# A nanobody against a Pseudomonadota transposase

Our target is a Pseudomonadota protein annotated as "Transposase and inactivated derivatives", possibly a single domain of it.

Target sequence: MARLARVVIPGHPHHVTQRGNGRARTFFEDGDYALYRDLLAANCKAADVQVWAWCLMPNHVHLILVPSDPDGLRRALARVHRSYAGAIQARRKRTGHFWILR

Starting nanobody, numbered sequentially along the chain: QVQLQESGGGLVQPGGSLRLSCAASGSISSFILIGWYRQAPGKQRELVAAIVNGGKIYYADSVKGRFTISRDNAKNTVYLQMNSLKPEDTAVYYCTAISPSRRGEYWGQGTQVTVSS

The two are predicted to dock like this:
């Protein structure tokens, strides 16, 4: 689960961060950044979450997201991060936690 | 480490204007977001205006057309020009910034704006 503020307020921007497990890299090639952005756009659109900004670092991400309801951030982020991690771990033939859980 | 210091708050009559300034102790050109939030008594803190990376500007619906955010990167300062002020604008106004650094989020101490006849 991506790190969220304790209180989600619809209509307001939220600073969301997510890091790789054990400070591991999360982006390995240019296509990985593009995949993450595509997943972010599709899943945020589906959850009615606006994306105001993103900053993708090699081992973590920063997002500024604006949900329309109290659960939209959780739904969108869970799908983005599971789908992205699944694609990367399959390509790299790895198992276990890709993202830090805490 | 970035420190943010607000100034320019005060008491003003309805219809009046104020200009808030926020001086940063470091460069603001690399921030993901820099802007202004406000909190009225008994209410949640809410966004007023922000500049995000890439330069796009966002305003709360309640202030569009009345408030203007701007920045001067050479002075590491962001401004909020507040025109046509209403009693509903009464709040503590906070300068805020989000950077890609480990700690991420910075807040000023706040400056009071009171709009009253």
């Amino acid at each position: 689960m991506a790190r969220l503020a304790r209180v989600v307020i619809p209509g307001h921007p939220h600073h969301v961060t997510q890091r790789g497990n054990g400070r591991a890299r999360t982006f390995f090639e240019d296509g990985d950044y593009a995949l993450y952005r595509d997943l972010l756009a599709a899943n945020c659109k589906a959850a009615d979450v606006q994306v105001w900004a993103w900053c993708l670092m090699p081992n973590h991400v920063h997002l500024i997201l604006v949900p329309s309801d109290p659960d939209g951030l959780r739904r969108a982020l869970a799908r983005v991060h599971r789908s992205y991690a699944g694609a990367i771990q399959a390509r790299r033939k790895r198992t276990g936690h890709f993202w830090i859980l805490r | 480490q970035v420190q943010l210091q607000e100034s320019g708050g005060g008491l003003v009559q309805p219809g009046g204007s104020l200009r808030l300034s926020c001086a940063a102790s470091g460069s603001i050109s690399s921030f993901i977001l820099i802007g202004w939030y406000r909190q009225a008594p008994g209410k949640q803190r809410e966004l007023v205006a922000a500049i995000v990376n890439g330069g796009k500007i966002y305003y709360a619906d309640s202030v569009k057309g009345r408030f203007t955010i701007s920045r001067d990167n050479a002075k590491n300062t962001v401004y909020l020009q507040m025109n046509s002020l209403k009693p509903e604008d009464t709040a503590v106004y906070y300068c805020t910034a989000i950077s890609p650094s480990r700690r991420g989020e910075y807040w000023g101490q706040g400056t009071q704006v009171t709009v009253s006849s």

All structures here are modelled, and every effect on binding is an estimate that no experiment has checked.

## The CDR loops at target His15 and Trp52

We begin with Val52→Arg/Ile98→Phe/Ser99→Thr/Glu105→Met in the nanobody, which is predicted to impair binding severely. In our baseline, the starting design, Val52 rests on target Trp52 and Ala53, Ile98 leans on target His15, and Glu105 hydrogen-bonds to that histidine. Methionine cannot replace this bond, and arginine brings charge to a largely nonpolar spot. Either could matter, but the model cannot place the variant reliably, so we have no new contacts to inspect.

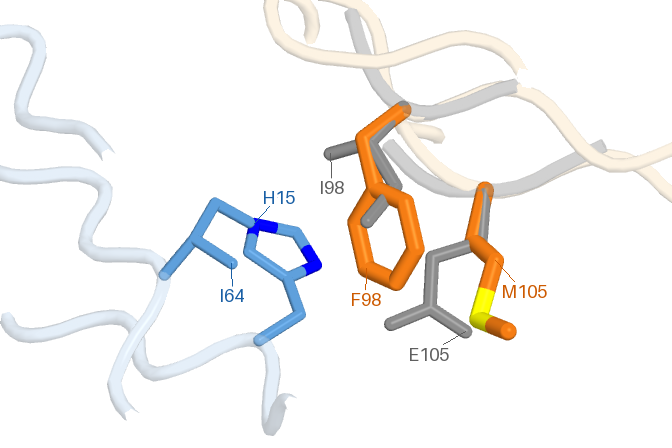
Ile98→Phe and Glu105→Met near target His15 and Ile64, with the variant laid onto the earlier pose; old side chains are gray, new ones orange and target residues blue. In every panel, a dashed line is a polar contact in that particular model; only those that persist from model to model count as bonds in the text.

Next comes Tyr58→Trp/Ser99→Tyr/Arg102→Val/Glu105→Leu, and this variant is much less likely to bind, by the model. Baseline Tyr58 lies against target Trp52, while Ser99 and Arg102 only graze the target. The bulkier rings may be hard to accommodate, and the Glu105 hydrogen bond is again given up, though no dependable pose emerges to test either idea.

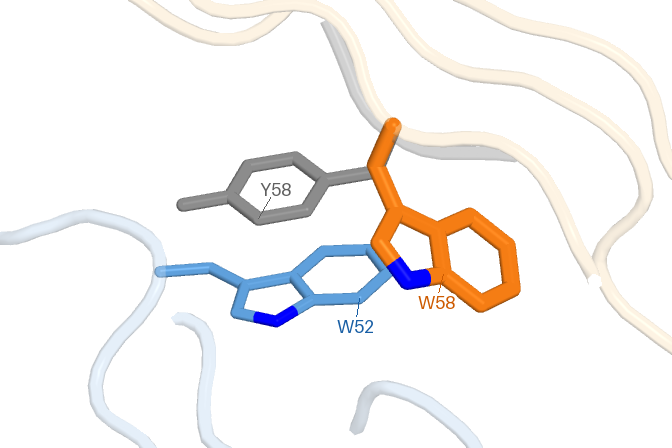
Tyr58→Trp beside target Trp52, with the variant laid onto the earlier pose.

With Ile32→Leu/Tyr58→Val/Ile98→Lys, the modelled interface deteriorates sharply, leaving the nanobody's position uncertain. Baseline Ile32 sits against target Cys55, His62 and Ile64, and leucine preserves its greasy character. The other changes are harsher: valine removes the ring beside target Trp52, and lysine puts a charge by target His15. We still have the starting design as our baseline.

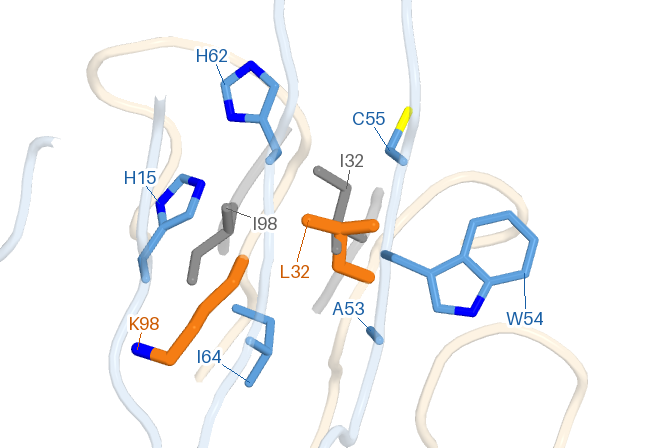
Ile32→Leu and Ile98→Lys near target His15, Cys55, His62 and Ile64.

Now take Ile32→Leu/Tyr58→Phe. The pair is predicted to improve binding, and it becomes the baseline. Leu32 keeps the partners that isoleucine had. Phe58 stays on target Trp52 and also reaches His12 and Pro13, perhaps because a ring without a hydroxyl settles more easily there. Nanobody Leu33 and Val52 pick up target Ile64, and Lys56 meets target Trp52. In exchange, framework Leu47 leaves that tryptophan, and Pro100 loses its backbone hydrogen bond to target His62. We cannot divide the credit, but Leu32 alone evidently does not explain the previous step.

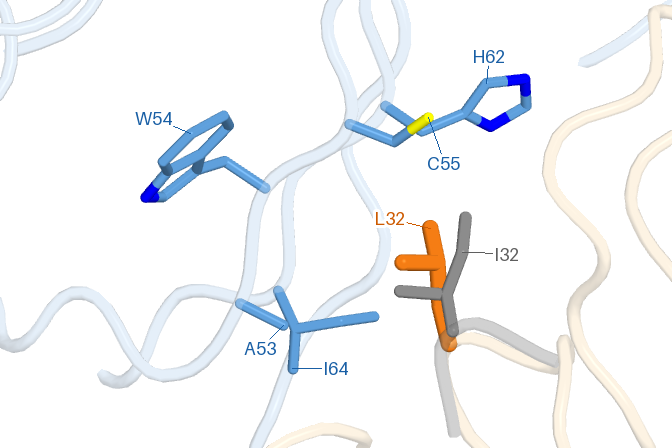
Ile32→Leu among target Ala53, Trp54, Cys55, His62 and Ile64.

From here, Phe58→Tyr/Ile98→Leu/Glu105→Asn is expected to hurt a great deal. The hydroxyl returns at 58, and both side chains facing target His15 are altered. Asparagine can hydrogen-bond, but it is shorter than glutamate and may fall short. With no trustworthy pose, the contacts cannot tell us why such mild changes cost so much.

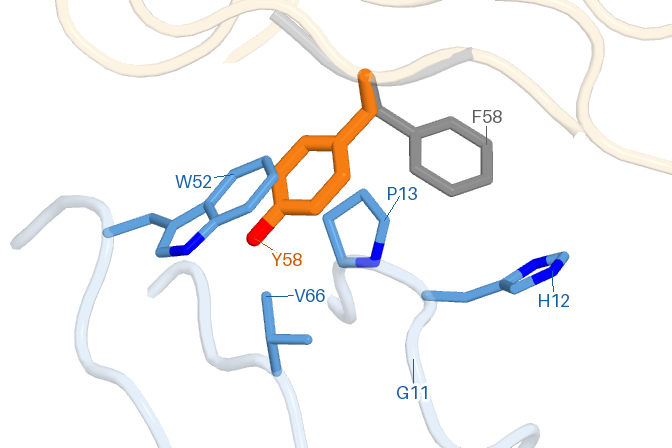
Phe58→Tyr near target His12, Pro13 and Trp52, with the variant laid onto the earlier pose.

The variant Val52→Leu/Ser99→Leu/Pro100→Ile is predicted to bind far worse, and the model finds no convincing placement for it. In the baseline, Val52 fits against target Trp52 and Ile64, Ser99 brushes His62, and Pro100 touches Cys55. Leucine may crowd the valine's space, and losing proline may loosen CDR3. Extra hydrophobic bulk is not enough by itself.

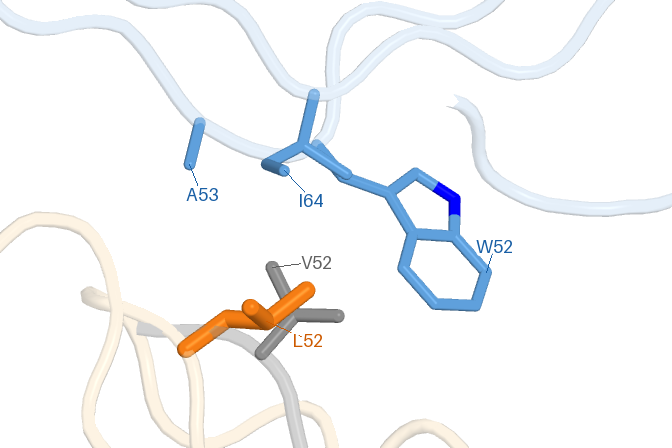
Val52→Leu beside target Trp52, Ala53 and Ile64.

## CDR3 along the target's His15 strand

For Lys56→Arg/Ile98→Ala, the modelled interface deteriorates badly, so neither change is kept. The nanobody adopts a different pose. Position 56 leaves target Trp52 to hydrogen-bond with the backbone of target Ser68, and position 98 trades target His15 for Val7 and Ile9. Alanine may offer too little to hold the loop at the histidine. Notice that new contacts can simply reflect a displaced binder.

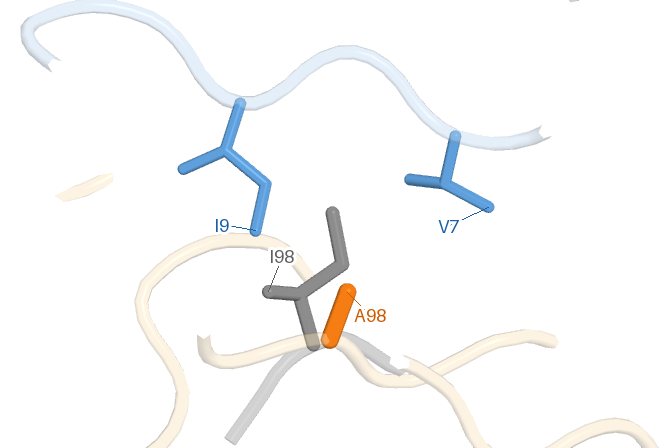
Ile98→Ala near target Val7 and Ile9, with the old binder laid onto the new pose.

Our next step, Asn53→Ile/Ile98→Ser/Ser99→Asp/Glu105→Phe, is expected to help, and all of it carries forward. The pose shifts, and two nanobody positions swap roles. Ser98 now hydrogen-bonds to target His15, while Phe105 gives up the glutamate's bond and spreads across target Pro13, His14 and His15. The histidine thus keeps a polar partner and gains an aromatic neighbor, a plausible reason for the gain, although no change is isolated. Ile53 and Asp99 make only glancing contact.

Elsewhere, Leu32 exchanges target Cys55 for His15, Leu33 reaches target Trp52, and framework Tyr37 meets target His12. Nanobody Val52 lets go of target Ile64, and Lys56 of target Trp52.

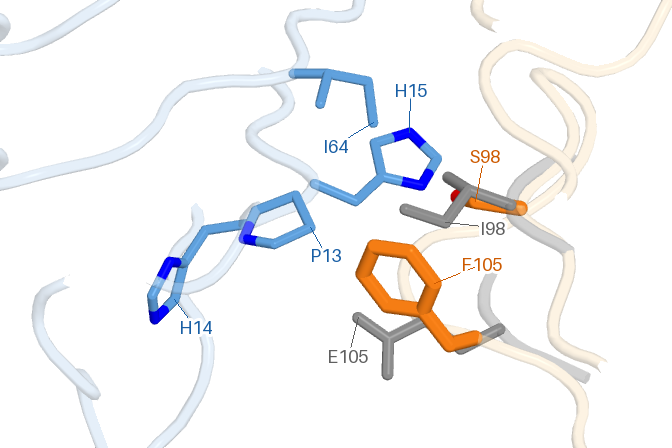
Glu105→Phe and Ile98→Ser by target Pro13, His14, His15 and Ile64, with the old binder laid onto the new pose.

Against this baseline, Leu32→Ile/Phe58→Tyr/Gly104→Asp is predicted to impair binding. Ile32 holds target His62 and Ile64 but loses His15, while Tyr58 still meets target Trp52. The Gly104 backbone hydrogen bond to target His15 disappears, with aspartate only skimming that residue. Glycine allows backbone angles that other residues resist, and the bond may depend on that freedom.

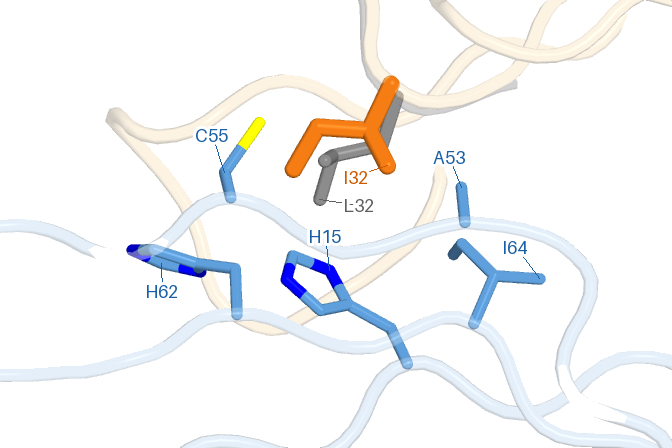
Leu32→Ile near target His15, His62 and Ile64.

Pro100→Asn/Arg103→Tyr/Gly104→Asp makes the nanobody less likely to bind, by the model. Asn100 preserves both the contact and the backbone hydrogen bond that Pro100 makes to target His62 in this baseline. Tyr103 removes a like-charge encounter with target Arg3 and rests on Arg3 and Leu4, but forfeits the arginine's contact with target Thr17 and its bond to the Leu4 backbone. Asp104 again loses the bond to target His15. That shared loss makes it a suspect in both steps, without proving the case.

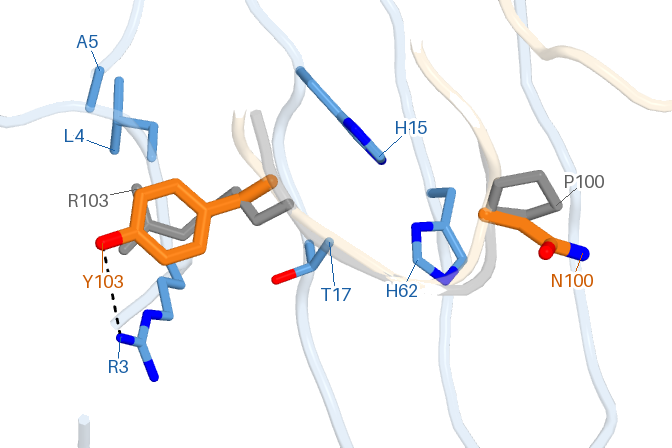
Arg103→Tyr and Pro100→Asn near target Arg3, Leu4, Thr17 and His62.

We turn to Phe58→Leu/Ser98→Ala/Asp99→His/Phe105→Ala, which is predicted to bind much worse. Alanine at 98 cannot form serine's hydrogen bond to target His15, alanine at 105 cannot cover target Pro13 through His15, and the ring against target Trp52 is gone. The variant has no reliable pose, perhaps because several supports vanish together.

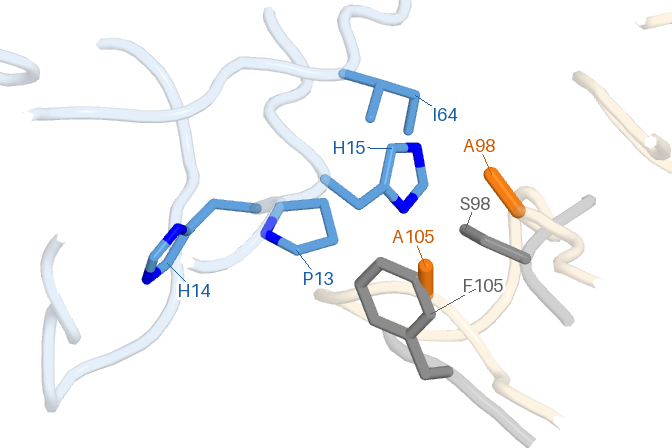
Phe105→Ala and Ser98→Ala beside target Pro13, His14, His15 and Ile64.

The combination Phe58→Met/Ser98→Tyr/Asp99→Ser/Arg103→His is also expected to hurt severely, and its placement is unresolved. Methionine lacks a flat face for target Trp52. Tyrosine keeps a hydroxyl at 98, but holds it much farther out than serine does, probably too far for the same bond to target His15. Histidine at 103 is also unlikely to reproduce arginine's reach to target Leu4.

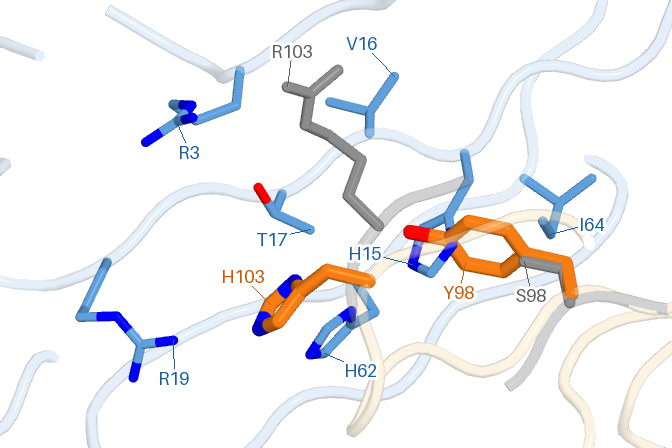
Arg103→His and Ser98→Tyr near target Arg3, His15 and Thr17, with the variant laid onto the earlier pose.

## The hydrophobic patch and the rim near target Arg3

With Leu32→Met/Leu33→His/Arg103→Glu, binding is predicted to be greatly impaired. Glutamate might seem a natural partner for target Arg3, but we get no credible pose in which to look for a salt bridge. Meanwhile, baseline Leu32 touches target His15, His62 and Ile64, and Leu33 touches Pro13 and Trp52. A more flexible chain and a polar ring may suit that surface poorly.

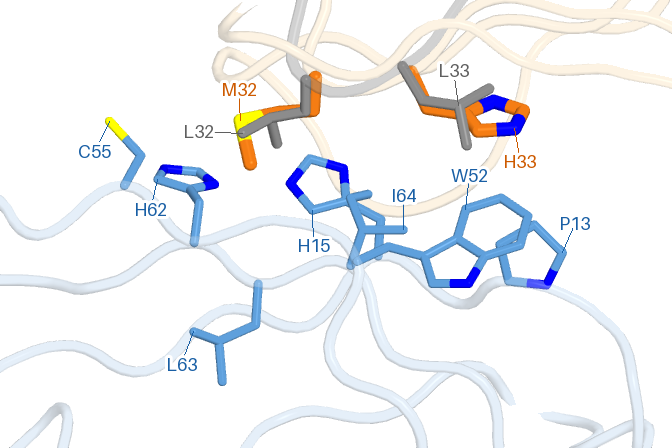
Leu32→Met and Leu33→His near target Pro13, His15, Trp52, His62 and Ile64.

Val52→Thr/Asp99→Lys/Arg103→Leu leaves predicted binding about the same, and the baseline stays. Threonine, shaped much like valine, keeps target Trp52 and Ala53. Position 99 still only grazes target His15 despite its reversed charge. Leu103 lies along target Arg3, His15, Val16 and Thr17, shedding both the charge repulsion and the bond to Leu4. Pro100 gains target Cys55 and Met57, while Tyr37 loses target His12. These gains and losses may simply cancel.

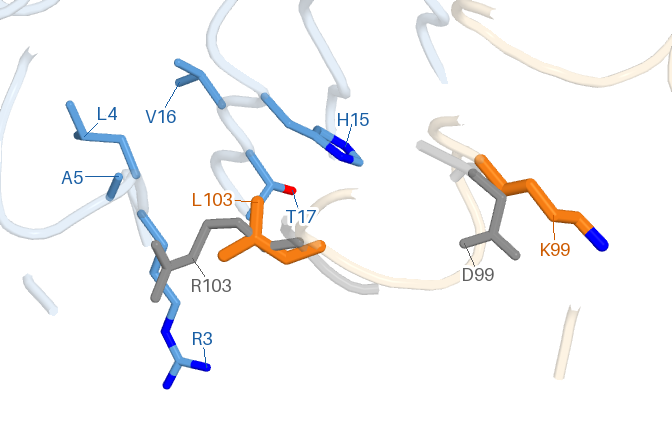
Arg103→Leu and Asp99→Lys near target Arg3, His15, Val16 and Thr17.

Then we have Gly54→Asp/Lys56→Arg/Arg103→Pro. The modelled interface improves, giving us a new baseline. Lys56 had no steady partner, whereas Arg56 hydrogen-bonds to the backbone of target Val51 and Trp52, a job suited to its long reach and multiple donors. The same change accompanied Ala98 in a displaced pose earlier, so its value may depend on context. Asp54 just brushes target Trp52.

Pro103 keeps target Thr17, gives up the bond to Leu4, avoids the repulsion from Arg3 and may stiffen the loop. Charge removal is unlikely to be the whole story, since other variants without Arg103 brought no gain. Leu32 also moves from target His15 and His62 to Ala53, which nanobody Val52 releases, and Pro100 gains target Cys55.

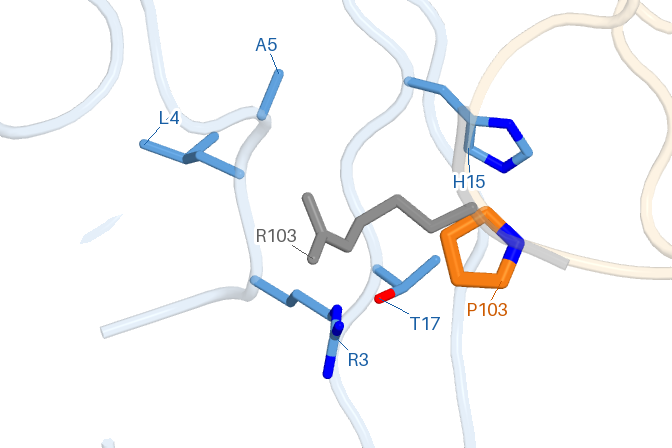
Arg103→Pro near target Arg3, Leu4, His15 and Thr17.

Leu32→Val/Leu33→Lys/Phe58→Arg/Pro103→Leu yields a nanobody far less likely to bind, by the model, with no well-defined pose. Valine shortens the side chain reaching target Ala53 and Ile64, and leucine replaces the proline on target Thr17. Lysine and arginine put positive charges where nonpolar side chains met target Trp52, which seems the likelier trouble, as Leu103 was tolerated before.

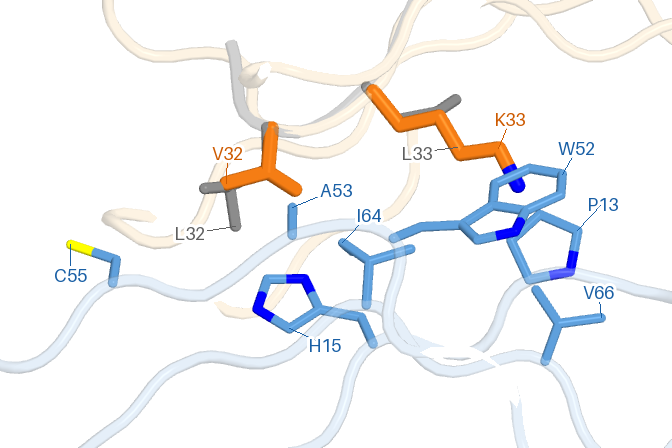
Leu32→Val and Leu33→Lys near target Pro13, Trp52, Ala53 and Ile64, with the variant laid onto the earlier pose.

## The interface as a whole

The best design is the baseline that took on Gly54→Asp/Lys56→Arg/Arg103→Pro. It also carries Leu32, Ile53, Phe58, Ser98, Asp99 and Phe105 from earlier steps. It is predicted to bind far better than the start, and the model is confident of its interface.

Final sequence: QVQLQESGGGLVQPGGSLRLSCAASGSISSFLLIGWYRQAPGKQRELVAAIVIDGRIFYADSVKGRFTISRDNAKNTVYLQMNSLKPEDTAVYYCTASDPSRPGFYWGQGTQVTVSS

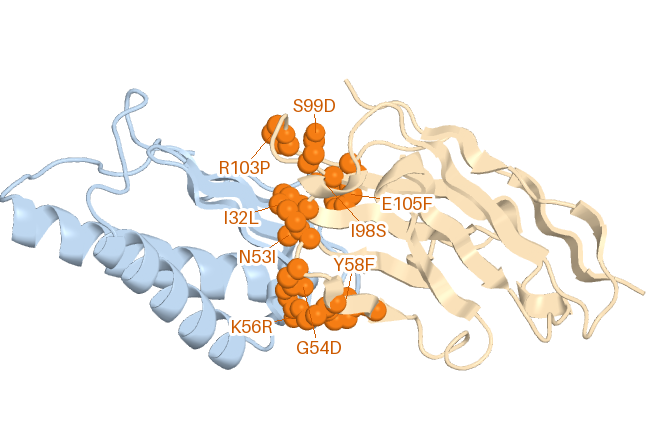
The whole final complex, with the target pale blue, the binder pale orange and side chains that differ from the start as orange spheres.

So what does this target want? The predictions favor a nonpolar surround for target Trp52, supplied by nanobody Leu33, Leu47, Val52 and an aromatic Phe58, with Arg56 bonding to the adjacent target backbone. Nanobody Leu32 covers target Ala53 and Ile64, and Tyr37 rests on target His12.

At target His15, they favor a small hydrogen-bonding side chain at nanobody position 98, glycine at 104 for its backbone bond, and an aromatic ring at 105. Nanobody Pro100 meets target Cys55 and His62, and a compact, uncharged Pro103 suits target Thr17. Position 99 appears more forgiving.

The predictions argue against charged or polar replacements for Leu33, losing the ring at 58, a bulky group in place of Ser98, aspartate at 104, and stripping away the partners of target His15. Because the changes always came in groups, each of these preferences is an inference from combinations.